Scientist: The target is an NADPH-dependent FMN reductase-like domain-containing protein from Eggerthellaceae.
Target sequence: MGTWVVINGSPRLNGKCARIIRMLKMSIEQSYPEVNLVEYEVGCMDVSGCNGCEFCKTNDGCIIEDDMTQFIDDLDTAERVFLVSPIYFAGAPSQLKAVLDRLQPFFWPYLERRKRGEPLPAKRPLSLFVVGDGGDPHGYEPLVASVRSSMALAGFAIEETVPLIGIDRLKREHLGKWGVA
Starting binder, 71 residues: DDEEDAEDLLEIFRQAAPHASPGIAFLLAKGIIYATSDPEFLSAFREVAESGDFSSELIREVEQIYYDRAR

A model of the two together, with the target as the first chain:
Amino acid sequence: MGTWVVINGSPRLNGKCARIIRMLKMSIEQSYPEVNLVEYEVGCMDVSGCNGCEFCKTNDGCIIEDDMTQFIDDLDTAERVFLVSPIYFAGAPSQLKAVLDRLQPFFWPYLERRKRGEPLPAKRPLSLFVVGDGGDPHGYEPLVASVRSSMALAGFAIEETVPLIGIDRLKREHLGKWGVA
Amino acid sequence: DDEEDAEDLLEIFRQAAPHASPGIAFLLAKGIIYATSDPEFLSAFREVAESGDFSSELIREVEQIYYDRAR
Repeated sequence: MGTWVVINGSPRLNGKCARIIRMLKMSIEQSYPEVNLVEYEVGCMDVSGCNGCEFCKTNDGCIIEDDMTQFIDDLDTAERVFLVSPIYFAGAPSQLKAVLDRLQPFFWPYLERRKRGEPLPAKRPLSLFVVGDGGDPHGYEPLVASVRSSMALAGFAIEETVPLIGIDRLKREHLGKWGVA
Repeated sequence: DDEEDAEDLLEIFRQAAPHASPGIAFLLAKGIIYATSDPEFLSAFREVAESGDFSSELIREVEQIYYDRAR
């Protein structure tokens, strides 16, 4: 029995990210009923941003007690992660970025292993779904980089990045493609 | 039955499947089939899957799930 974590990185609870997550949940529940499926929605999480205090450098975990505590516990046992995120200014929405920044407690053990020359454990898979309209001239590489850097410390590697760019373009074109932004 | 929801789900699959690993594309296809009984999905799924790198075996598995549900 394993844990799979599904993360809605959108602050909007009923948008396209939520639809993709419903599809994934339904398929997982039907195909793998033995999997312990855990869902997180950054728009609903009580998470404060990291304040840079470095308490987690010499202690077990972060001093801030909020929804990150359970989230980190679930990441520790997860066999894989599905992360679905919109593009906000080429990057992650602030709510998702706060969660990613709070993965700081994983950095210090990683640093100690590097200093001792110890090999890192094999990373677990993360599937990243990127939702956007395609208008950002910088694309979405900052989003991918932010996820890669933070989740690698938690023990995950991006196995695939699935862009869903332009899904809403058809609806916008029907409503006023030439005169509305 | 919501016609706009079914079209949205199919469009999500059309955009995602070429970039996803076969296992993830399979999960997406199954999620859609469990969410809708629309036979047009089978036609669109086959078109997308055959234009991508889906194996004939994977395509048959998805179609078999649909037919088994219909019984």
The structures and binding outcomes discussed here are all computed from models of the two chains together; none is measured. The first design carries three substitutions in the binder: D5E in helix 1, and L28R and I32M in helix 2. What happens?

Colleague: Computed binding goes down, so the starting binder remains the current lead. Neither version settles into a pose the model trusts, so no contact can explain the drop. Nor can it be assigned to any one of the three. D5E only lengthens an acid, I32M swaps one greasy side chain for another, and L28R puts a positive charge where there was a hydrophobic residue.

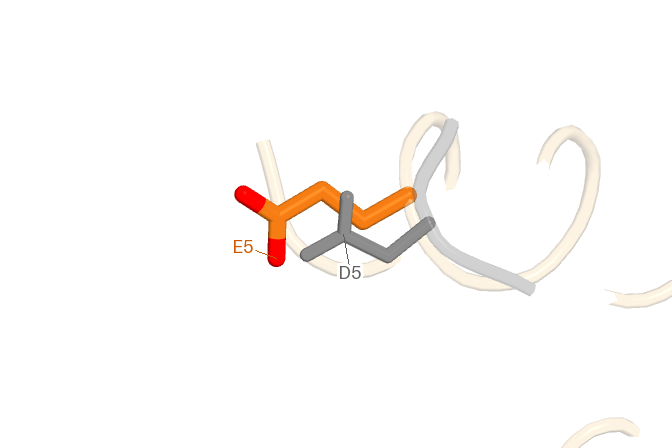
D5E in close-up, the old binder laid onto the new pose, with the old side chain gray, the new one orange and no target residue (blue) close enough to be drawn. Dashes in these pictures mark polar contacts in a single prediction; the discussion ignores those that don't recur across predictions.

Scientist: Next is a single substitution, S21L, in the loop after helix 1. It trades a small polar side chain for a larger hydrophobic one.

Colleague: Predicted affinity is lower, and the lead is unchanged. There is still no reliable pose on either side of the comparison, so the reason stays open.

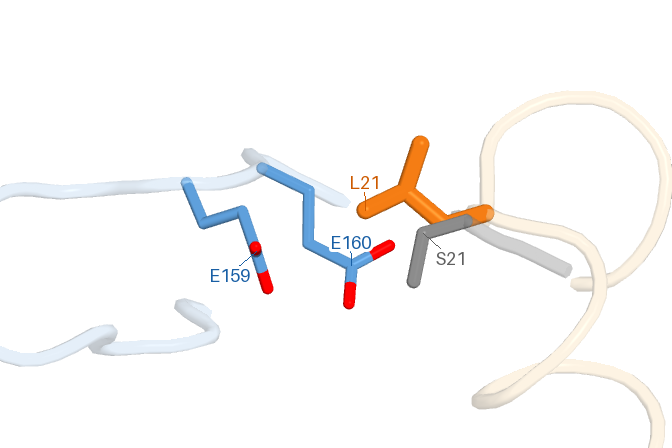
S21L in close-up, with target residues E159 and E160.

Scientist: What about H19Y, near the end of helix 1?

Colleague: The modelled interaction gets stronger, and Y19 is carried forward. The starting binder has no dependable placement, but with Y19 the model finds one, and the new side chain rests against target V162 and P163. A plausible reason is that tyrosine's larger aromatic ring suits this nonpolar pair better than histidine does.

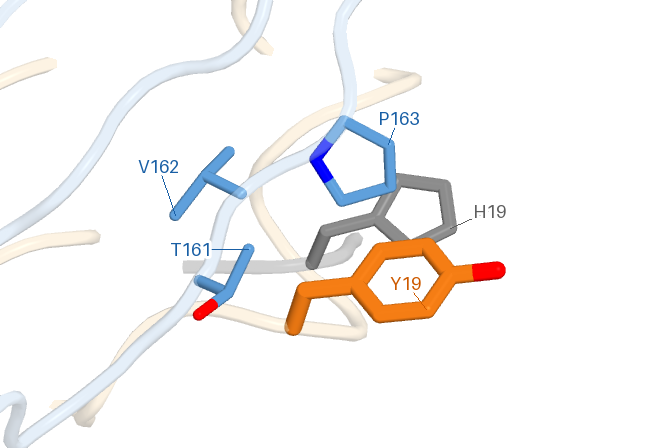
H19Y in close-up, with target residues T161, V162 and P163.

Scientist: Now two substitutions in helix 2 together, K30F and A35E. In the current lead, where do those residues sit?

Colleague: Computed binding drops sharply, and the lead stays as it was. Beforehand, K30 lies at the edge of target S27 and S31, and A35 just reaches target M26. Both contacts are light. With the pair changed, the trusted pose disappears. This design alone can't say which substitution is responsible.

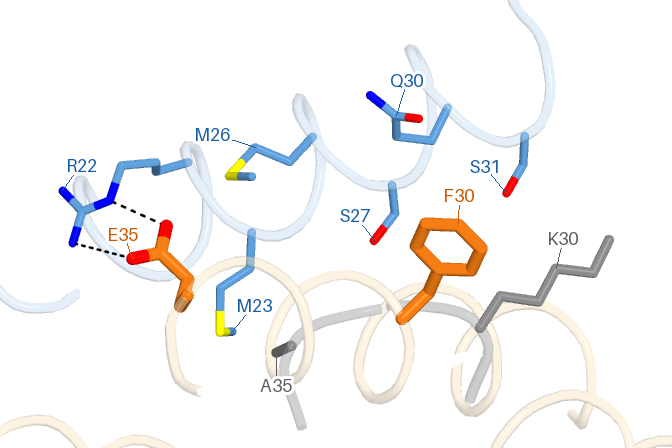
K30F and A35E in close-up, with target residues R22, M23, M26, S27, Q30 and S31.

Scientist: Then take K30F by itself, leaving A35 alone.

Colleague: Again a large fall in computed binding, and again the pose is lost. The lead keeps K30. So K30F is enough to do the damage, while the effect of A35E remains unknown. Probably a greasy aromatic ring is a poor match for the polar serines that lysine sits beside.

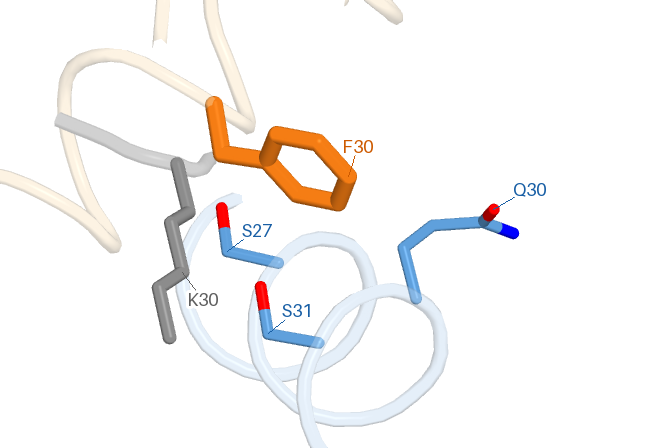
K30F in close-up, with target residues S27, Q30 and S31.

Scientist: L28Q is next, also in helix 2: similar in size, but polar.

Colleague: Predicted affinity is far lower, so L28 stays. In the lead, L28 packs against target M23; with Q28 the model no longer offers a placement it trusts. The likely reason is polarity, since glutamine gives up the hydrophobic contact that leucine makes with methionine.

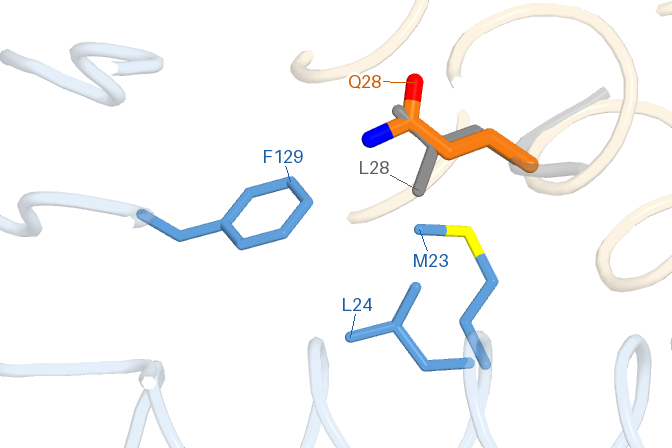
L28Q in close-up, the variant laid onto the earlier design's pose, with target residues M23, L24 and F129.

Scientist: The following design combines E11L and Q15L in helix 1 with A70T in helix 4.

Colleague: Computed binding goes up, and all three are kept. E11 only grazes target I167, whereas L11 packs on K171. Q15 touches L164 and its side chain hydrogen-bonds to the backbone of I165; L15 gives up that bond and packs on L164, I167 and L170. Residue 70 has no lasting contact either way. Added hydrophobic contact may be what helps, but the three arrive together, so none can claim the gain.

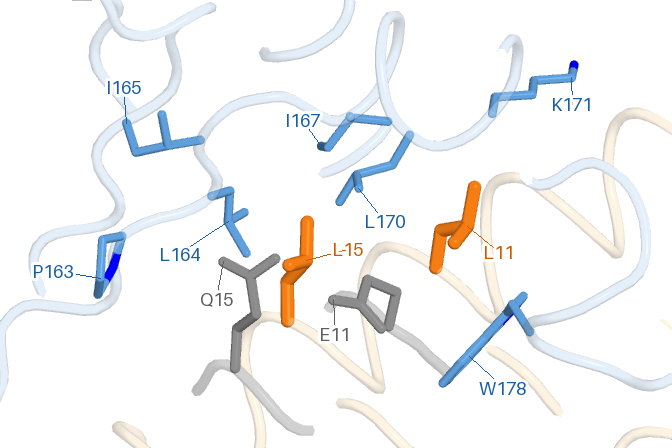
Q15L and E11L in close-up, with target residues P163, L164, I165, I167, L170, K171 and W178.

Scientist: Another trio: E3D in helix 1, I24T in helix 2 and E40R in helix 3.

Colleague: The modelled interaction gets stronger, and the trio joins the lead. I24 packs on target F82 and E160. T24 sits against F129 and E160 and also hydrogen-bonds to E160. R40 gains a side-chain hydrogen bond to the backbone of W178, where E40 had no steady contact. Residue 3 touches nothing consistently before or after. The new polar contacts could account for the gain, though the credit can't be divided.

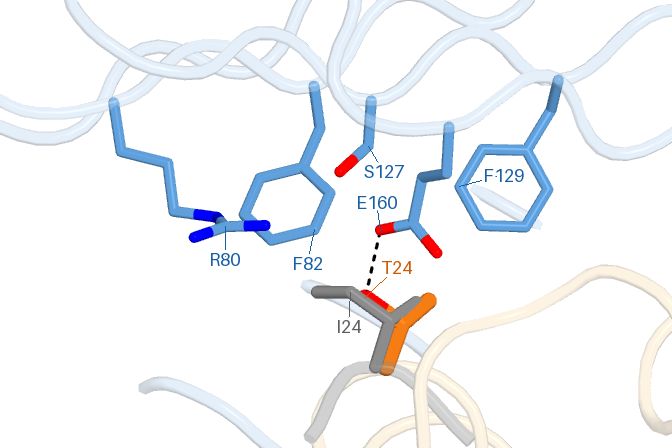
I24T in close-up, with target residues R80, F82, S127, F129 and E160.

Scientist: Position 11 comes up again, now as L11A. That removes most of the side chain.

Colleague: Predicted affinity is higher, and A11 replaces L11 in the lead. Leucine packs on target I167, L170 and W178; alanine keeps the first two and loses W178. Meanwhile D5 forms a salt bridge with target R19, and I12 packs on R19 and I167. Perhaps the smaller residue lets its neighbors on helix 1 sit better, which would outweigh the lost contact.

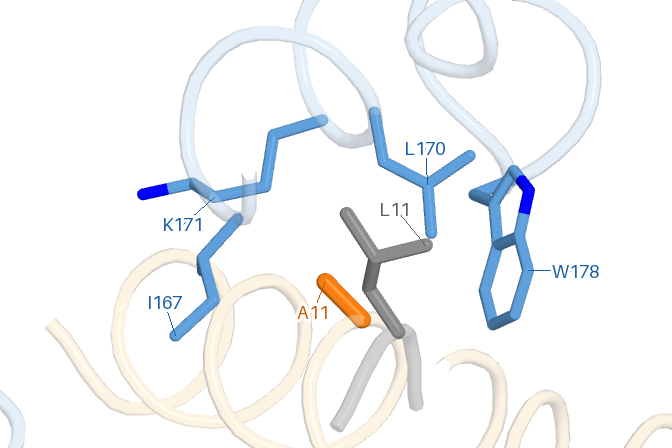
L11A in close-up, with target residues I167, L170, K171 and W178.

Scientist: S21L returns, this time on a lead with a trusted pose.

Colleague: Computed binding is essentially unchanged, and the lead keeps S21. Serine hydrogen-bonds to target E160 through both its backbone and its side chain. Leucine keeps the backbone bond, loses the other, and packs on E159 and E160. The exchange looks roughly even here.

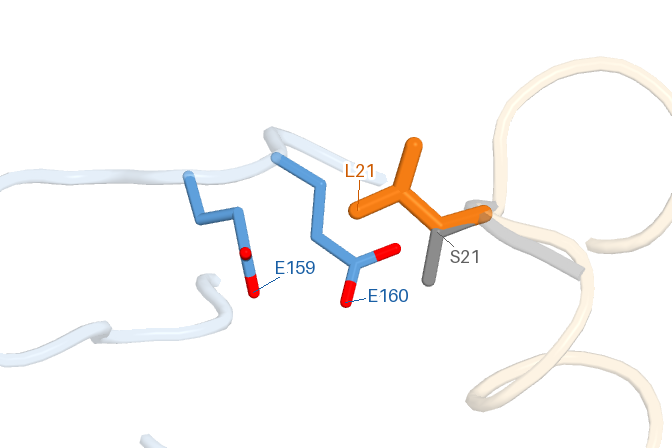
S21L in close-up on this later lead, with target residues E159 and E160.

Scientist: D5S takes the charge off position 5. Does that matter?

Colleague: Predicted affinity is lower, and D5 is retained. The salt bridge to target R19 goes, S5 finds no steady partner, and I12 also loses its packing on R19. Losing a negative charge opposite a positive one is the likely cause.

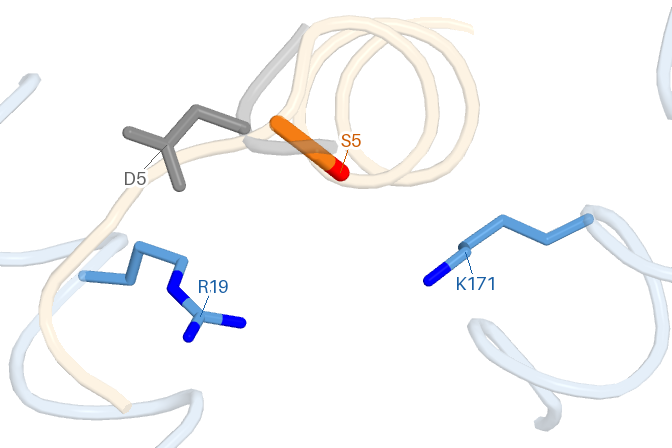
D5S in close-up, with target residues R19 and K171.

Scientist: Next, E7A in helix 1 together with A44G in helix 3.

Colleague: Computed binding goes up, and both are carried forward. E7 packs only on target K171; A7 reaches K171, L175 and W178. A44 has a faint contact with W178, and G44 has none. Nearby, D3 now packs on V180, A6 on W178 and L10 on H174, while D8 loses its salt bridge to K171 and L28 its packing on L24. A small nonpolar residue probably suits L175 and W178 better than a charged one, but A44G was not tested apart.

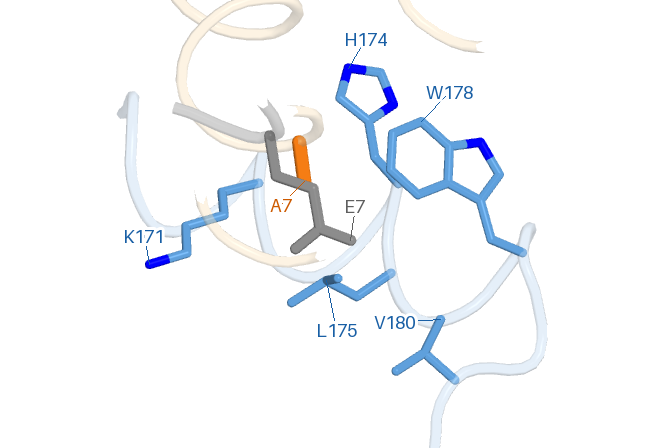
E7A in close-up, with target residues K171, H174, L175, W178 and V180.

Scientist: S21L once more, on this newest lead.

Colleague: This time the modelled interaction gets much weaker, and S21 stays. The local exchange is the same as before, so it can't by itself explain the larger drop. What differs is helix 1: D5 loses its salt bridge to R19, D3 its contact with V180 and A6 its contact with W178. Those losses may matter more than a few new contacts elsewhere.

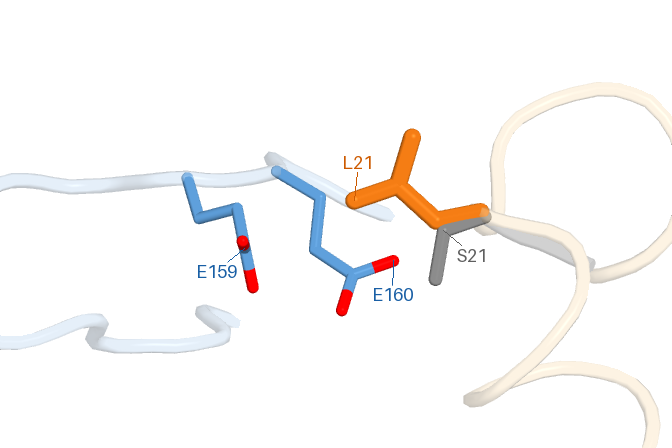
S21L in close-up on the newer lead, with target residues E159 and E160.

Scientist: And D8E, which keeps the charge in helix 1 but lengthens the side chain?

Colleague: Computed binding barely moves, so the lead keeps D8. The aspartate has salt bridges with target K16 and R19, and sits near the like charge of D168. Glutamate keeps all of that and adds a salt bridge to K171. The extra bridge brings no predicted benefit, and the contacts don't show why.

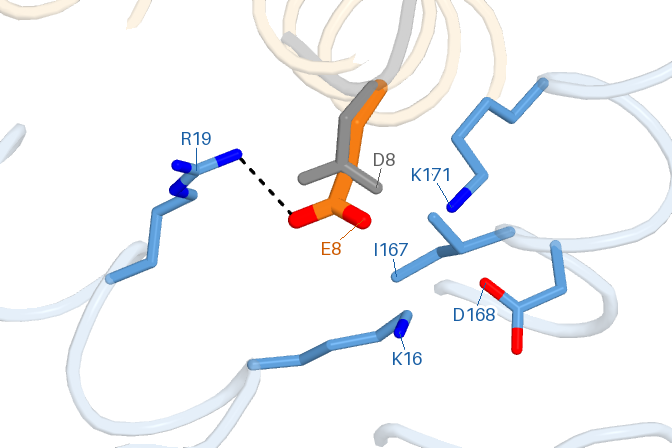
D8E in close-up, with target residues K16, R19, I167, D168 and K171.

Scientist: Finally, D8E is paired with I32A in helix 2.

Colleague: Predicted affinity is about level, and neither substitution is adopted. E8 holds its bridges to K16 and R19. Trimming I32 to alanine leaves only a slight touch on target M23, yet I12 and L28 now pack there, while A35 no longer does. Those shifts may cancel out.

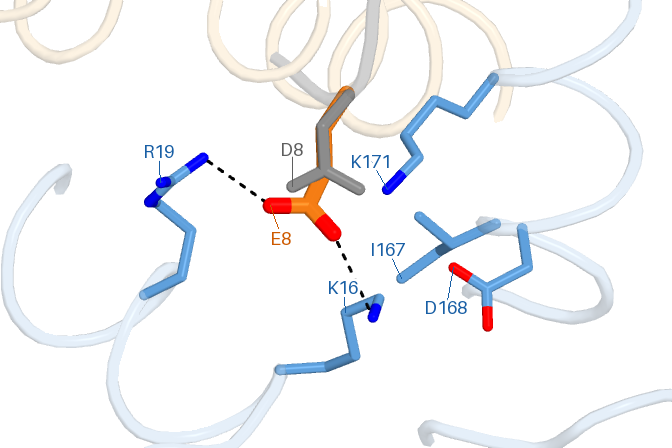
D8E in close-up from the design that also carries I32A, with target residues K16, R19, I167, D168 and K171.

Scientist: So which design ends up best?

Colleague: The one that took in E7A and A44G. It also carries E3D, E11A, Q15L, H19Y, I24T, E40R and A70T, and its computed binding is far above the starting binder's.
Final sequence: DDDEDAADLLAIFRLAAPYASPGTAFLLAKGIIYATSDPRFLSGFREVAESGDFSSELIREVEQIYYDRTR

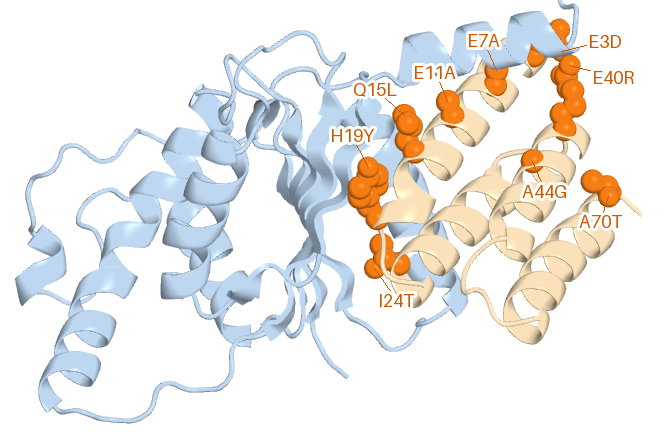
The whole final complex, with the target pale blue, the binder pale orange and the side chains that differ from the start shown as orange spheres.

Scientist: What does this target want from a binder?

Colleague: The predictions favor a helix 1 with two characters. Its acids, D5 and D8, face target K16 and R19. Removing the charge at 5 costs predicted affinity, while at 8 either acid serves. Its nonpolar residues meet I167, L170, L175 and W178: small ones at 7 and 11, leucine at 15, though the changes at 7 and 15 came with others. Y19 suits V162 and P163.

In the loop, S21 is the safer choice beside E160, since leucine ranges from neutral to very costly. T24 also bonds to E160, but its own share of the gain is unproven.

On helix 2, the predictions favor a hydrophobic L28 near M23 and a polar, flexible K30 beside S27 and S31. Avoid glutamine at 28 and phenylalanine at 30. Position 32 seems to tolerate trimming, though that was seen only alongside D8E.